Q: The target is a chalcone isomerase domain-containing protein from Gammaproteobacteria, and the binder is a 71-residue minibinder.

Target sequence: MYKWFCLCFLLISSTVLASPIRDLSKVGTGEMSYLFWTIYEAEYYSGQHAITGEPDKNRQALKIEYLKSIESKALIQATIEQWQHLNYDANDIEQWAASLENLWPNVEPGNTLTLLLEEDGRSEFYFNNELIGTIRSESFGTAFLSIWLSEKTSEPELRRQLLGLNR

Starting design: DDEDSSYYSSRERRALIRQAQMALEKAEKSGNEEAKERVEEMLELLENEPKVSAFRLSILEEMIRDLEEQQ

This is the structural model for those sequences.
Amino acid sequence: MYKWFCLCFLLISSTVLASPIRDLSKVGTGEMSYLFWTIYEAEYYSGQHAITGEPDKNRQALKIEYLKSIESKALIQATIEQWQHLNYDANDIEQWAASLENLWPNVEPGNTLTLLLEEDGRSEFYFNNELIGTIRSESFGTAFLSIWLSEKTSEPELRRQLLGLNR
Amino acid sequence: DDEDSSYYSSRERRALIRQAQMALEKAEKSGNEEAKERVEEMLELLENEPKVSAFRLSILEEMIRDLEEQQ
Repeated sequence: MYKWFCLCFLLISSTVLASPIRDLSKVGTGEMSYLFWTIYEAEYYSGQHAITGEPDKNRQALKIEYLKSIESKALIQATIEQWQHLNYDANDIEQWAASLENLWPNVEPGNTLTLLLEEDGRSEFYFNNELIGTIRSESFGTAFLSIWLSEKTSEPELRRQLLGLNR
Repeated sequence: DDEDSSYYSSRERRALIRQAQMALEKAEKSGNEEAKERVEEMLELLENEPKVSAFRLSILEEMIRDLEEQQ
């Protein structure tokens, strides 16, 4: 009888990891596919002014949920290729890629990798909602997001989906 | 070609074609028609598309491995 009371005192509170982007508004969602695989699903977010409700693009996020296993080296190589496609300076690409080599893990189905571009221009990366690093170069975040959001993107349909331009 | 600086060597591409051919033979022997059709699609791409990015080649390698494991 009294043994059951002792077990009730061992209440284990579940903690839910707060989403780093819960205060942002989803602008759009899309898929990246190659042949017969969907590689990832992506969501693009922006801030809203608390009073007016208008978009506040000083804070932006891109959340990617992977559906396949990909080594971090392959993810970084893909990112380099996209920056080269957009004609960024080779020295900038080299420095940005070196920053990613210290941050990005291998990914598996269900893993998420999120960039949050903050108002002060810094970029924060989250892996499964856990902060894994910060890149303080003010040019990095805009350059990274441009891979998906530039009019010169290699994936114009994904861009339209992320921007909410479903046509 | 300036726009293809990430292009892989023809040696790596040919190695992947050989891996795909082996996967096709395995799919034919097992009677797996879906795997056969998928490998044939990958072979057609590898043989006819000269500009496959390094990232896409790595995805194709994973696809071939996954198809082999399903059999």

How does the binder sit?

A: Its second and third helices lie against the target. Binder R38, E41, M42 and L45 meet the target's loop residues L35 and F36, while I59, L60, E62, M63 and D66 gather around target Y34 to I39. Binder F55 rests on target I70, A74 and A78, the backbone at positions 54 and 55 hydrogen-bonds to target E81, and binder R56 forms a salt bridge with target E155. Every structure and outcome here is computed, not measured.

Q: With that as the reference, what about mutating the binder from L to F at position 45 and L to M at position 67?

A: Predicted affinity is far lower, and the model finds no reliable pose. L45 lies against target L35, where a rigid ring may fit badly, while L67 only grazes target F36.

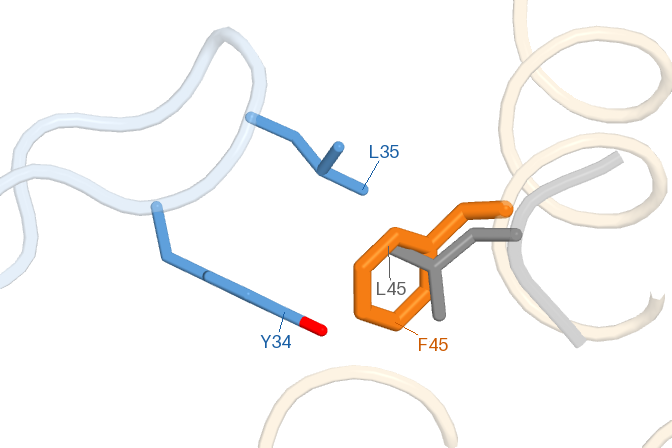
L to F at position 45 beside target Y34 and L35, with the old side chain gray, the new one orange and target residues blue. Dashes in these pictures mark polar contacts in a single prediction; the discussion ignores those that don't recur across predictions.

Q: And S to N at position 6 with L to W at position 60?

A: This is a much poorer predicted binder, with no dependable placement. S6 only brushes the target, so a bulky tryptophan where L60 meets target Y34 is the likelier cause.

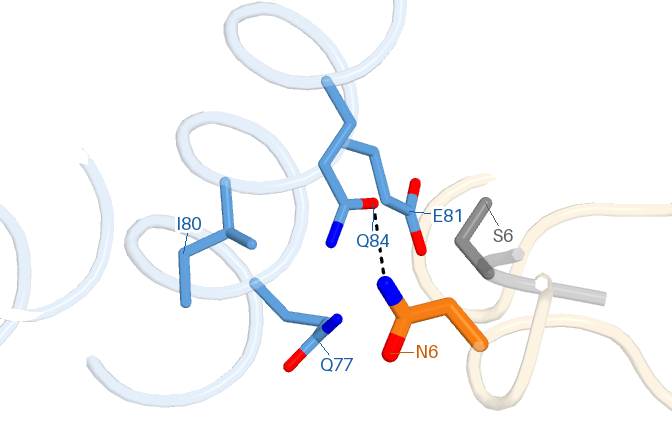
S to N at position 6, near target Q77, I80, E81 and Q84.

Q: How about S to Y at position 6 and M to W at position 63?

A: By the model, it is far less likely to bind, and its pose is uncertain. The flexible M63 reaches target Y34, L35, F36 and W37, a contour that stiff tryptophan may be unable to follow.

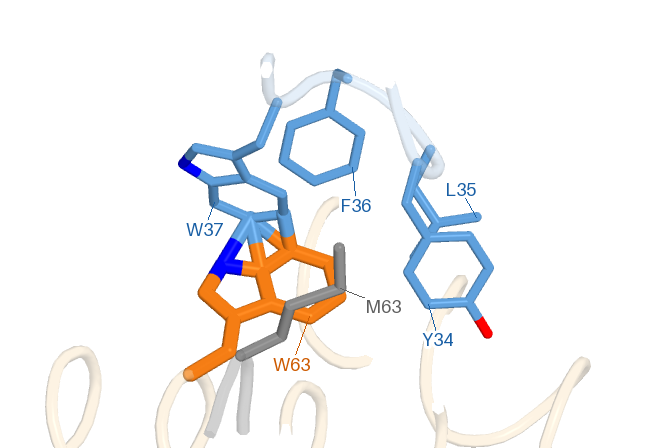
M to W at position 63, with target Y34 to W37.

Q: What of M to E at position 42 and L to K at position 45?

A: Predicted affinity falls steeply, and no convincing pose emerges. Charges replace the nonpolar side chains covering target F36 and L35, and burying both is probably costly.

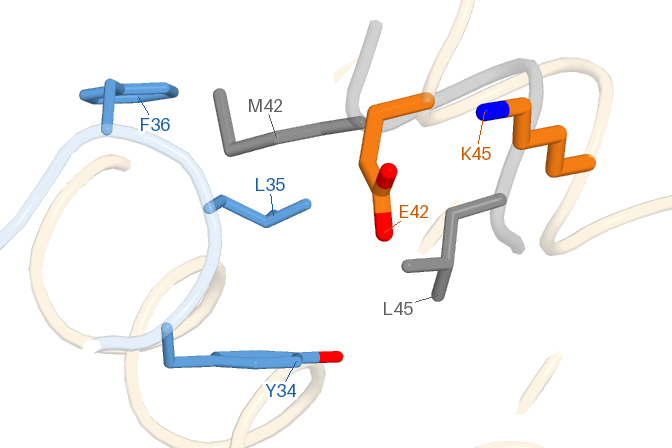
M to E at position 42 and L to K at position 45, laid onto the earlier pose beside target Y34 to F36.

Q: And E to D at position 41 with R to K at position 56?

A: Predicted affinity is about the same. The shorter D41 no longer reaches target L35, and K56 stays on target Y34 without the salt bridge to E155. Neither lost contact seems essential.

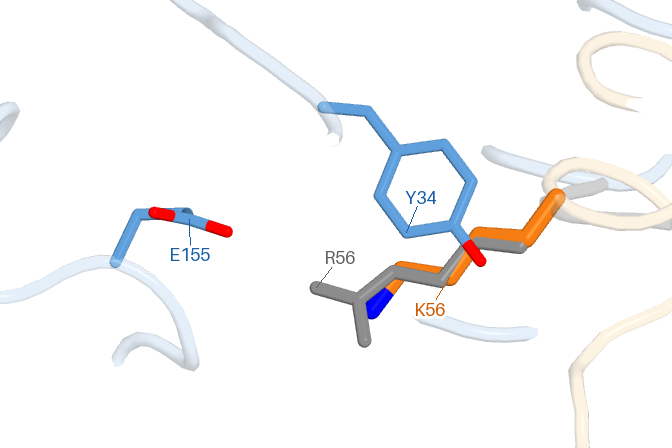
R to K at position 56, with target Y34 and E155.

Q: What about Y to F at position 7, E to Q at position 41 and I to L at position 59?

A: This is a better predicted binder, and it becomes the reference with all three mutations. The contacts don't explain why. F7 makes no steady contact, Q41 still meets target L35, and L59 keeps target Y34 and I39 but loses W37. Binder F55 also leaves target I70.

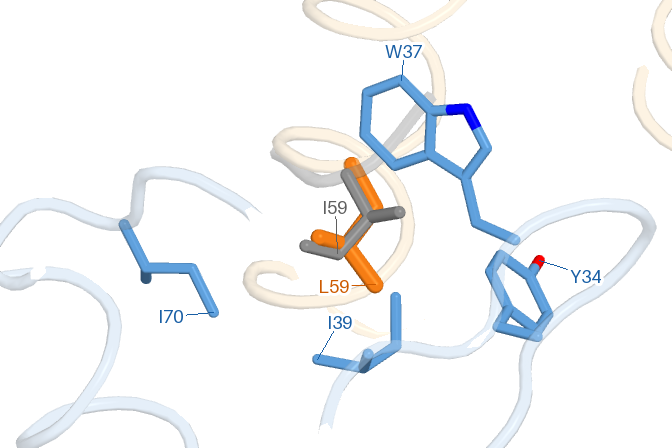
I to L at position 59, with target Y34, W37, I39 and I70.

Q: How do R to E at position 38 and R to M at position 56 fare?

A: The design is much less likely to bind, by the model. E38 trades packing on target F36 for a hydrogen bond to W37, and M56 touches target W37 as well as Y34. The binder shifts, pulling its M42 off target F36 and its S53 off target E81, which may outweigh the new contacts.

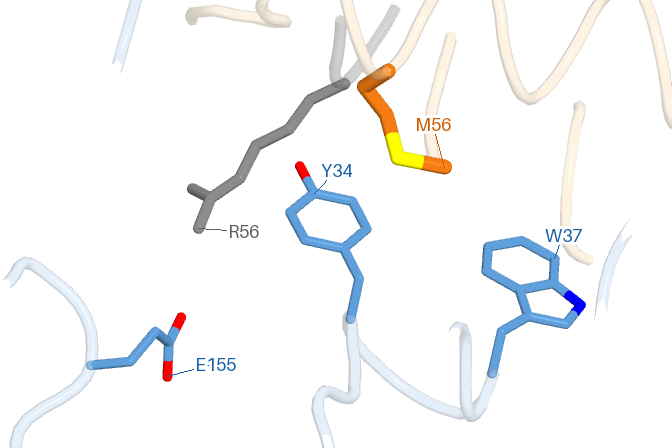
R to M at position 56, with target Y34, W37 and E155.

Q: And A to V at position 54 with L to W at position 67?

A: Predicted affinity is much lower. V54 keeps the backbone hydrogen bond to target E81 and adds packing on Q77, while W67 loses a faint contact with target F36. These small changes don't account for the drop.

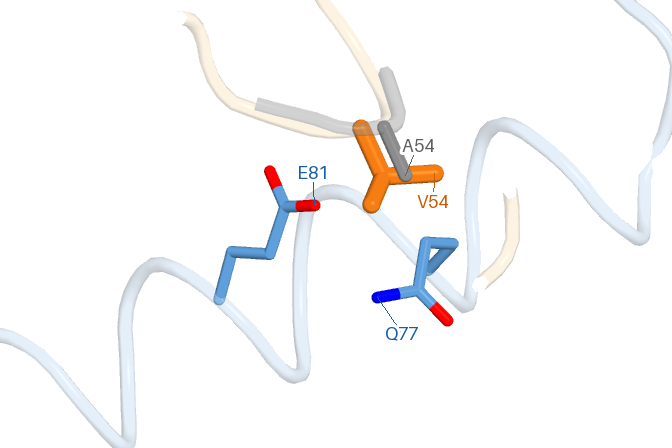
A to V at position 54, with target Q77 and E81.

Q: What about L to F at position 45 with E to W at position 62?

A: It is a far poorer predicted binder, without a trustworthy pose. Large rings replace the side chains lying on target L35 and W37. F45 now appears in two such designs, so W62 need not be responsible.

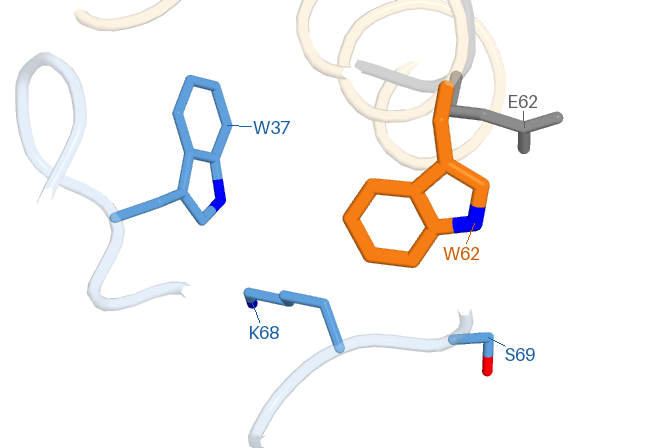
E to W at position 62, with target W37, K68 and S69.

Q: And D to V at position 2, M to L at position 42 and L to I at position 59?

A: The model finds it about as likely to bind, so the reference stays. V2 makes no steady contact, L42 still covers target F36, and I59 regains target W37. Binder F55 recovers target I70 but loses its hydrogen bond to E81. Similar nonpolar side chains seem acceptable at 42 and 59.

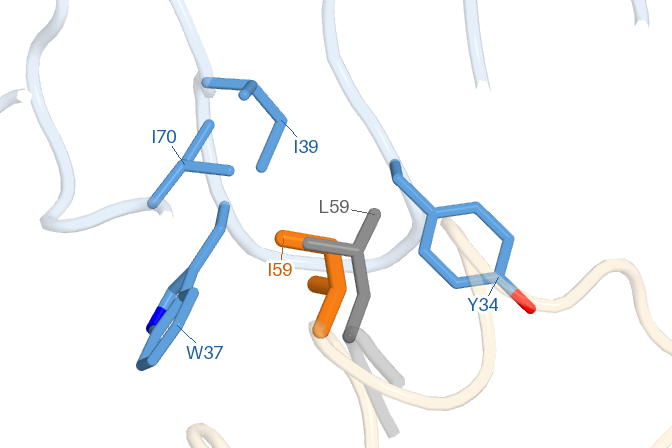
L to I at position 59, with target Y34, W37, I39 and I70.

Q: How about Y to D at position 8, L to F at position 60 and M to T at position 63?

A: Predicted affinity is lower. D8 makes no steady contact, and F60 moves from target Y34 to W37. The short T63 hydrogen-bonds to target W37 but gives up Y34 and L35. The pose shifts and binder S53 and A54 lose their bonds to target E81, suggesting that changes on one patch can unsettle the other.

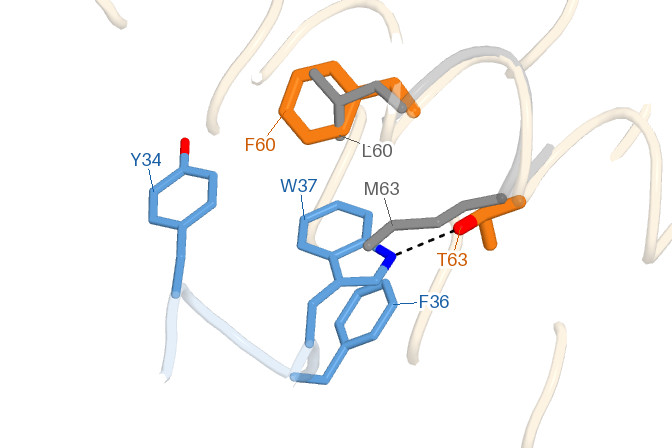
M to T at position 63 and L to F at position 60, with target Y34, F36 and W37 and the old binder laid onto the new pose.

Q: What of E to Q at position 3, L to F at position 45 and A to L at position 54?

A: By the model, binding is far less likely, with no reliable pose. E3 has no steady contact to lose. F45 is again suspect beside target L35, though L54 could also crowd the backbone's approach to target E81.

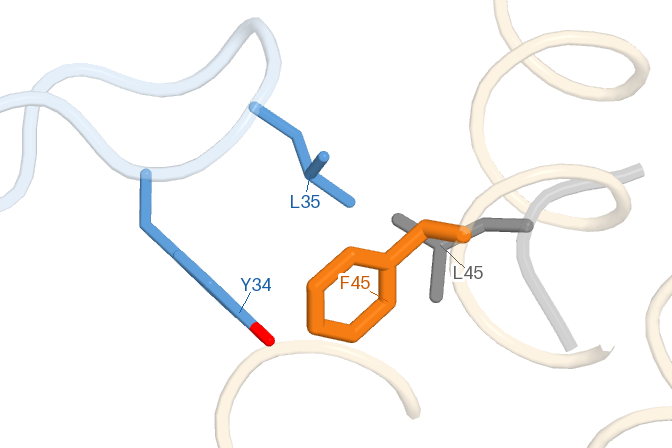
L to F at position 45, with target Y34 and L35.

Q: And S to L at position 5, L to Y at position 59 and D to N at position 66?

A: This is a much poorer predicted binder, and its placement is unclear. L59 fits against target Y34 and I39, where tyrosine may be too large. The other mutations look milder, as S5 has no steady contact and N66 resembles the aspartate lying on target W37.

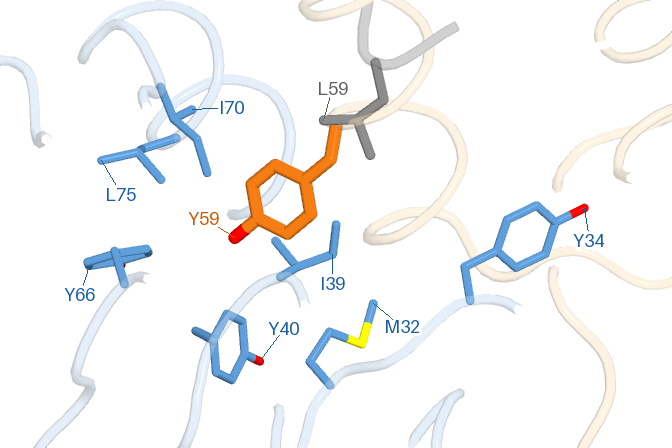
L to Y at position 59, among target residues including Y34, I39 and I70.

Q: What about L to V at position 45 and M to R at position 63?

A: Predicted affinity drops sharply, leaving no credible pose. Valine shortens the side chain facing target L35, while arginine brings a charge to the nonpolar stretch from target Y34 to W37. The charge seems the harsher change.

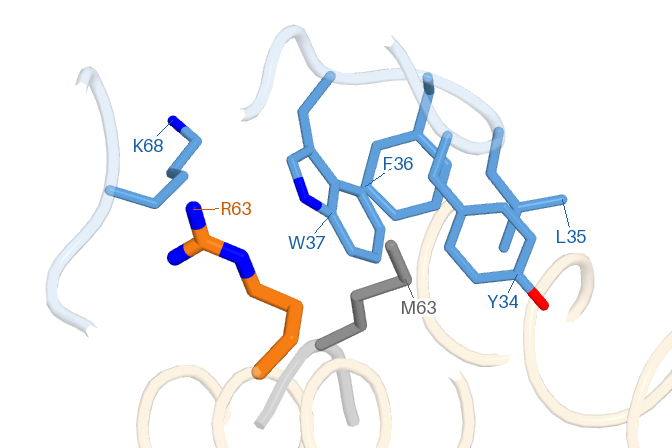
M to R at position 63, with target Y34 to W37 and K68.

Q: And A to G at position 54 with S to Y at position 58?

A: This is a far better predicted binder, and the new reference. Where S58 has no steady contact, Y58 lies on target I70, E71 and A74 and hydrogen-bonds to the E71 backbone, using both its ring and its hydroxyl. G54 keeps the bond to target E81, and binder F7 now settles on target K73, A74 and Q77. The wider interface plausibly explains the gain, though neither mutation is tested alone.

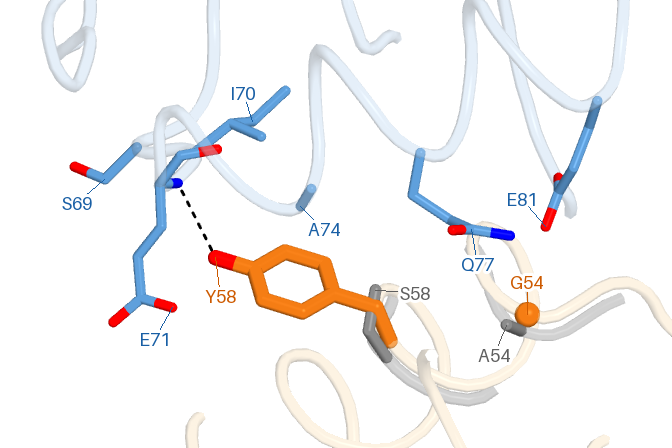
S to Y at position 58 and A to G at position 54, with target I70, E71, A74 and E81.

Q: How do F to L at position 7, L to D at position 45 and F to T at position 55 fare?

A: The design is less likely to bind, by the model. L7 loses the target helix, and T55 gives up target I70 and A74. New hydrogen bonds, from T55 to target A78 and E81 and from D45 to target Y34, apparently don't repay the lost aromatic packing.

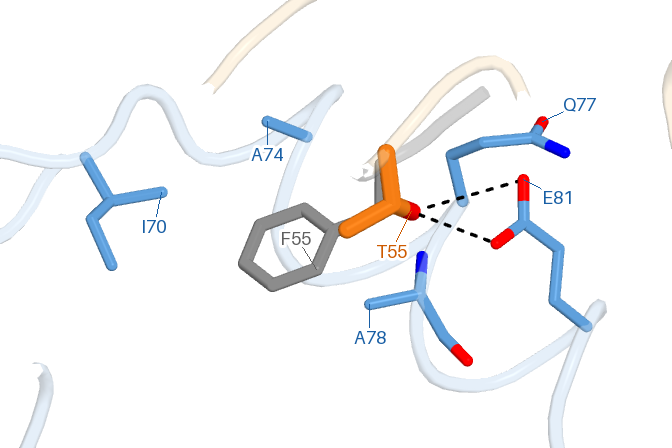
F to T at position 55, with target I70, A74, Q77, A78 and E81.

Q: What about E to Q at position 62 and D to E at position 66?

A: Predicted affinity is essentially unchanged, and the reference stands. Both side chains stay on target W37, E66 adds a hydrogen bond to it, and binder Y58 gains one to target E71. Such bonds may add little when water competes for them.

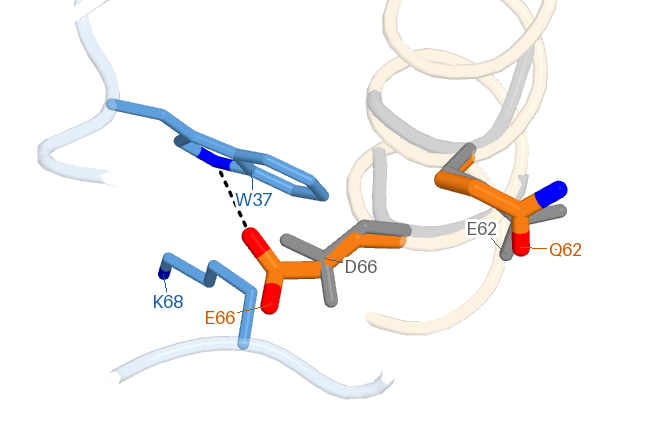
D to E at position 66 and E to Q at position 62, with target W37 and K68.

Q: And L to N at position 59 with D to G at position 66?

A: It is a far poorer predicted binder, with no dependable pose. Polar asparagine probably suits target Y34 and I39 badly, while glycine removes a side chain from target W37 and may loosen the binder's helix.

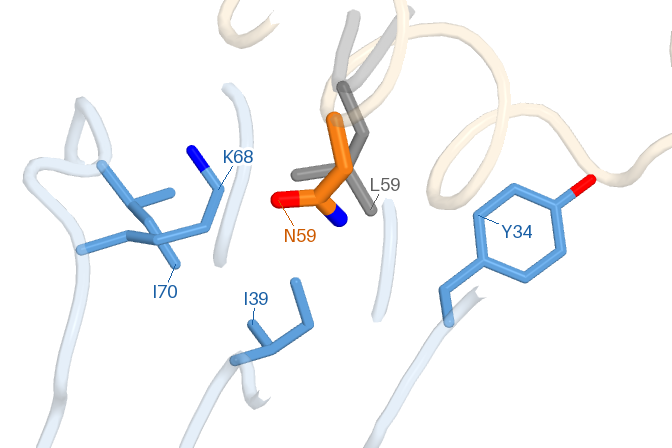
L to N at position 59, with target Y34, I39, K68 and I70.

Q: How about E to S at position 37 and L to V at position 45?

A: Predicted affinity is higher, and both mutations are kept. Binder position 37 makes no steady contact before or after, and V45 rests on target L35 as leucine does, so the contacts leave the gain unexplained. The result does point to R63 as the trouble in the earlier design containing V45.

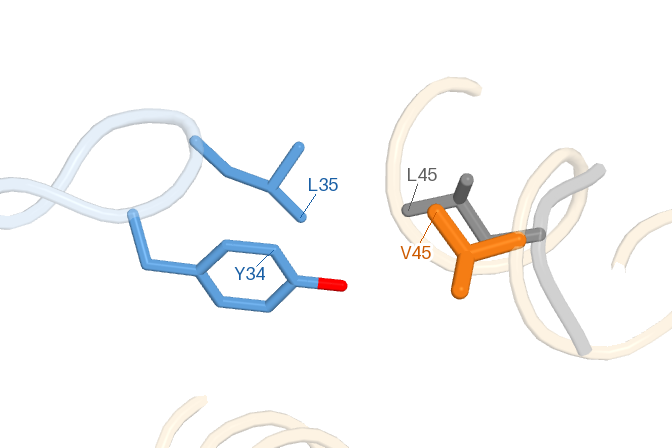
L to V at position 45, with target Y34 and L35.

Q: Which design is best overall?

A: That one, a far better predicted binder than the start, with a confidently modelled interface. Its mutations leave F7, S37, Q41, V45, G54, Y58 and L59.

Final design: DDEDSSFYSSRERRALIRQAQMALEKAEKSGNEEAKSRVEQMLEVLENEPKVSGFRLYLLEEMIRDLEEQQ

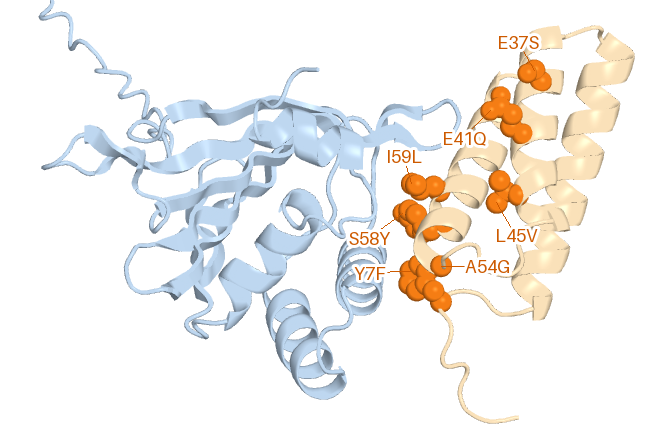
The final complex, with the target pale blue, the binder pale orange and side chains that differ from the start as orange spheres.

Q: What does this target want from a binder?

A: The predictions favor covering two patches. Against target Y34 to I39, they favor moderately sized nonpolar side chains: M or L at binder position 42, V or L at 45, L or I at 59, L at 60 and M at 63. R38 and R56 flank these, with K acceptable at 56, and polar side chains at 62 and 66 border target W37.

Against target I70 to E81, they favor aromatic F7, F55 and Y58, with a small residue at 54 and hydrogen bonds from positions 53 to 55 to target E81.

They disfavor large rings at 45, 59, 60 and 63, bulk at 54, and charged or polar replacements for the nonpolar contacts, even when these add hydrogen bonds. Since the mutations come in groups, each preference is an inference.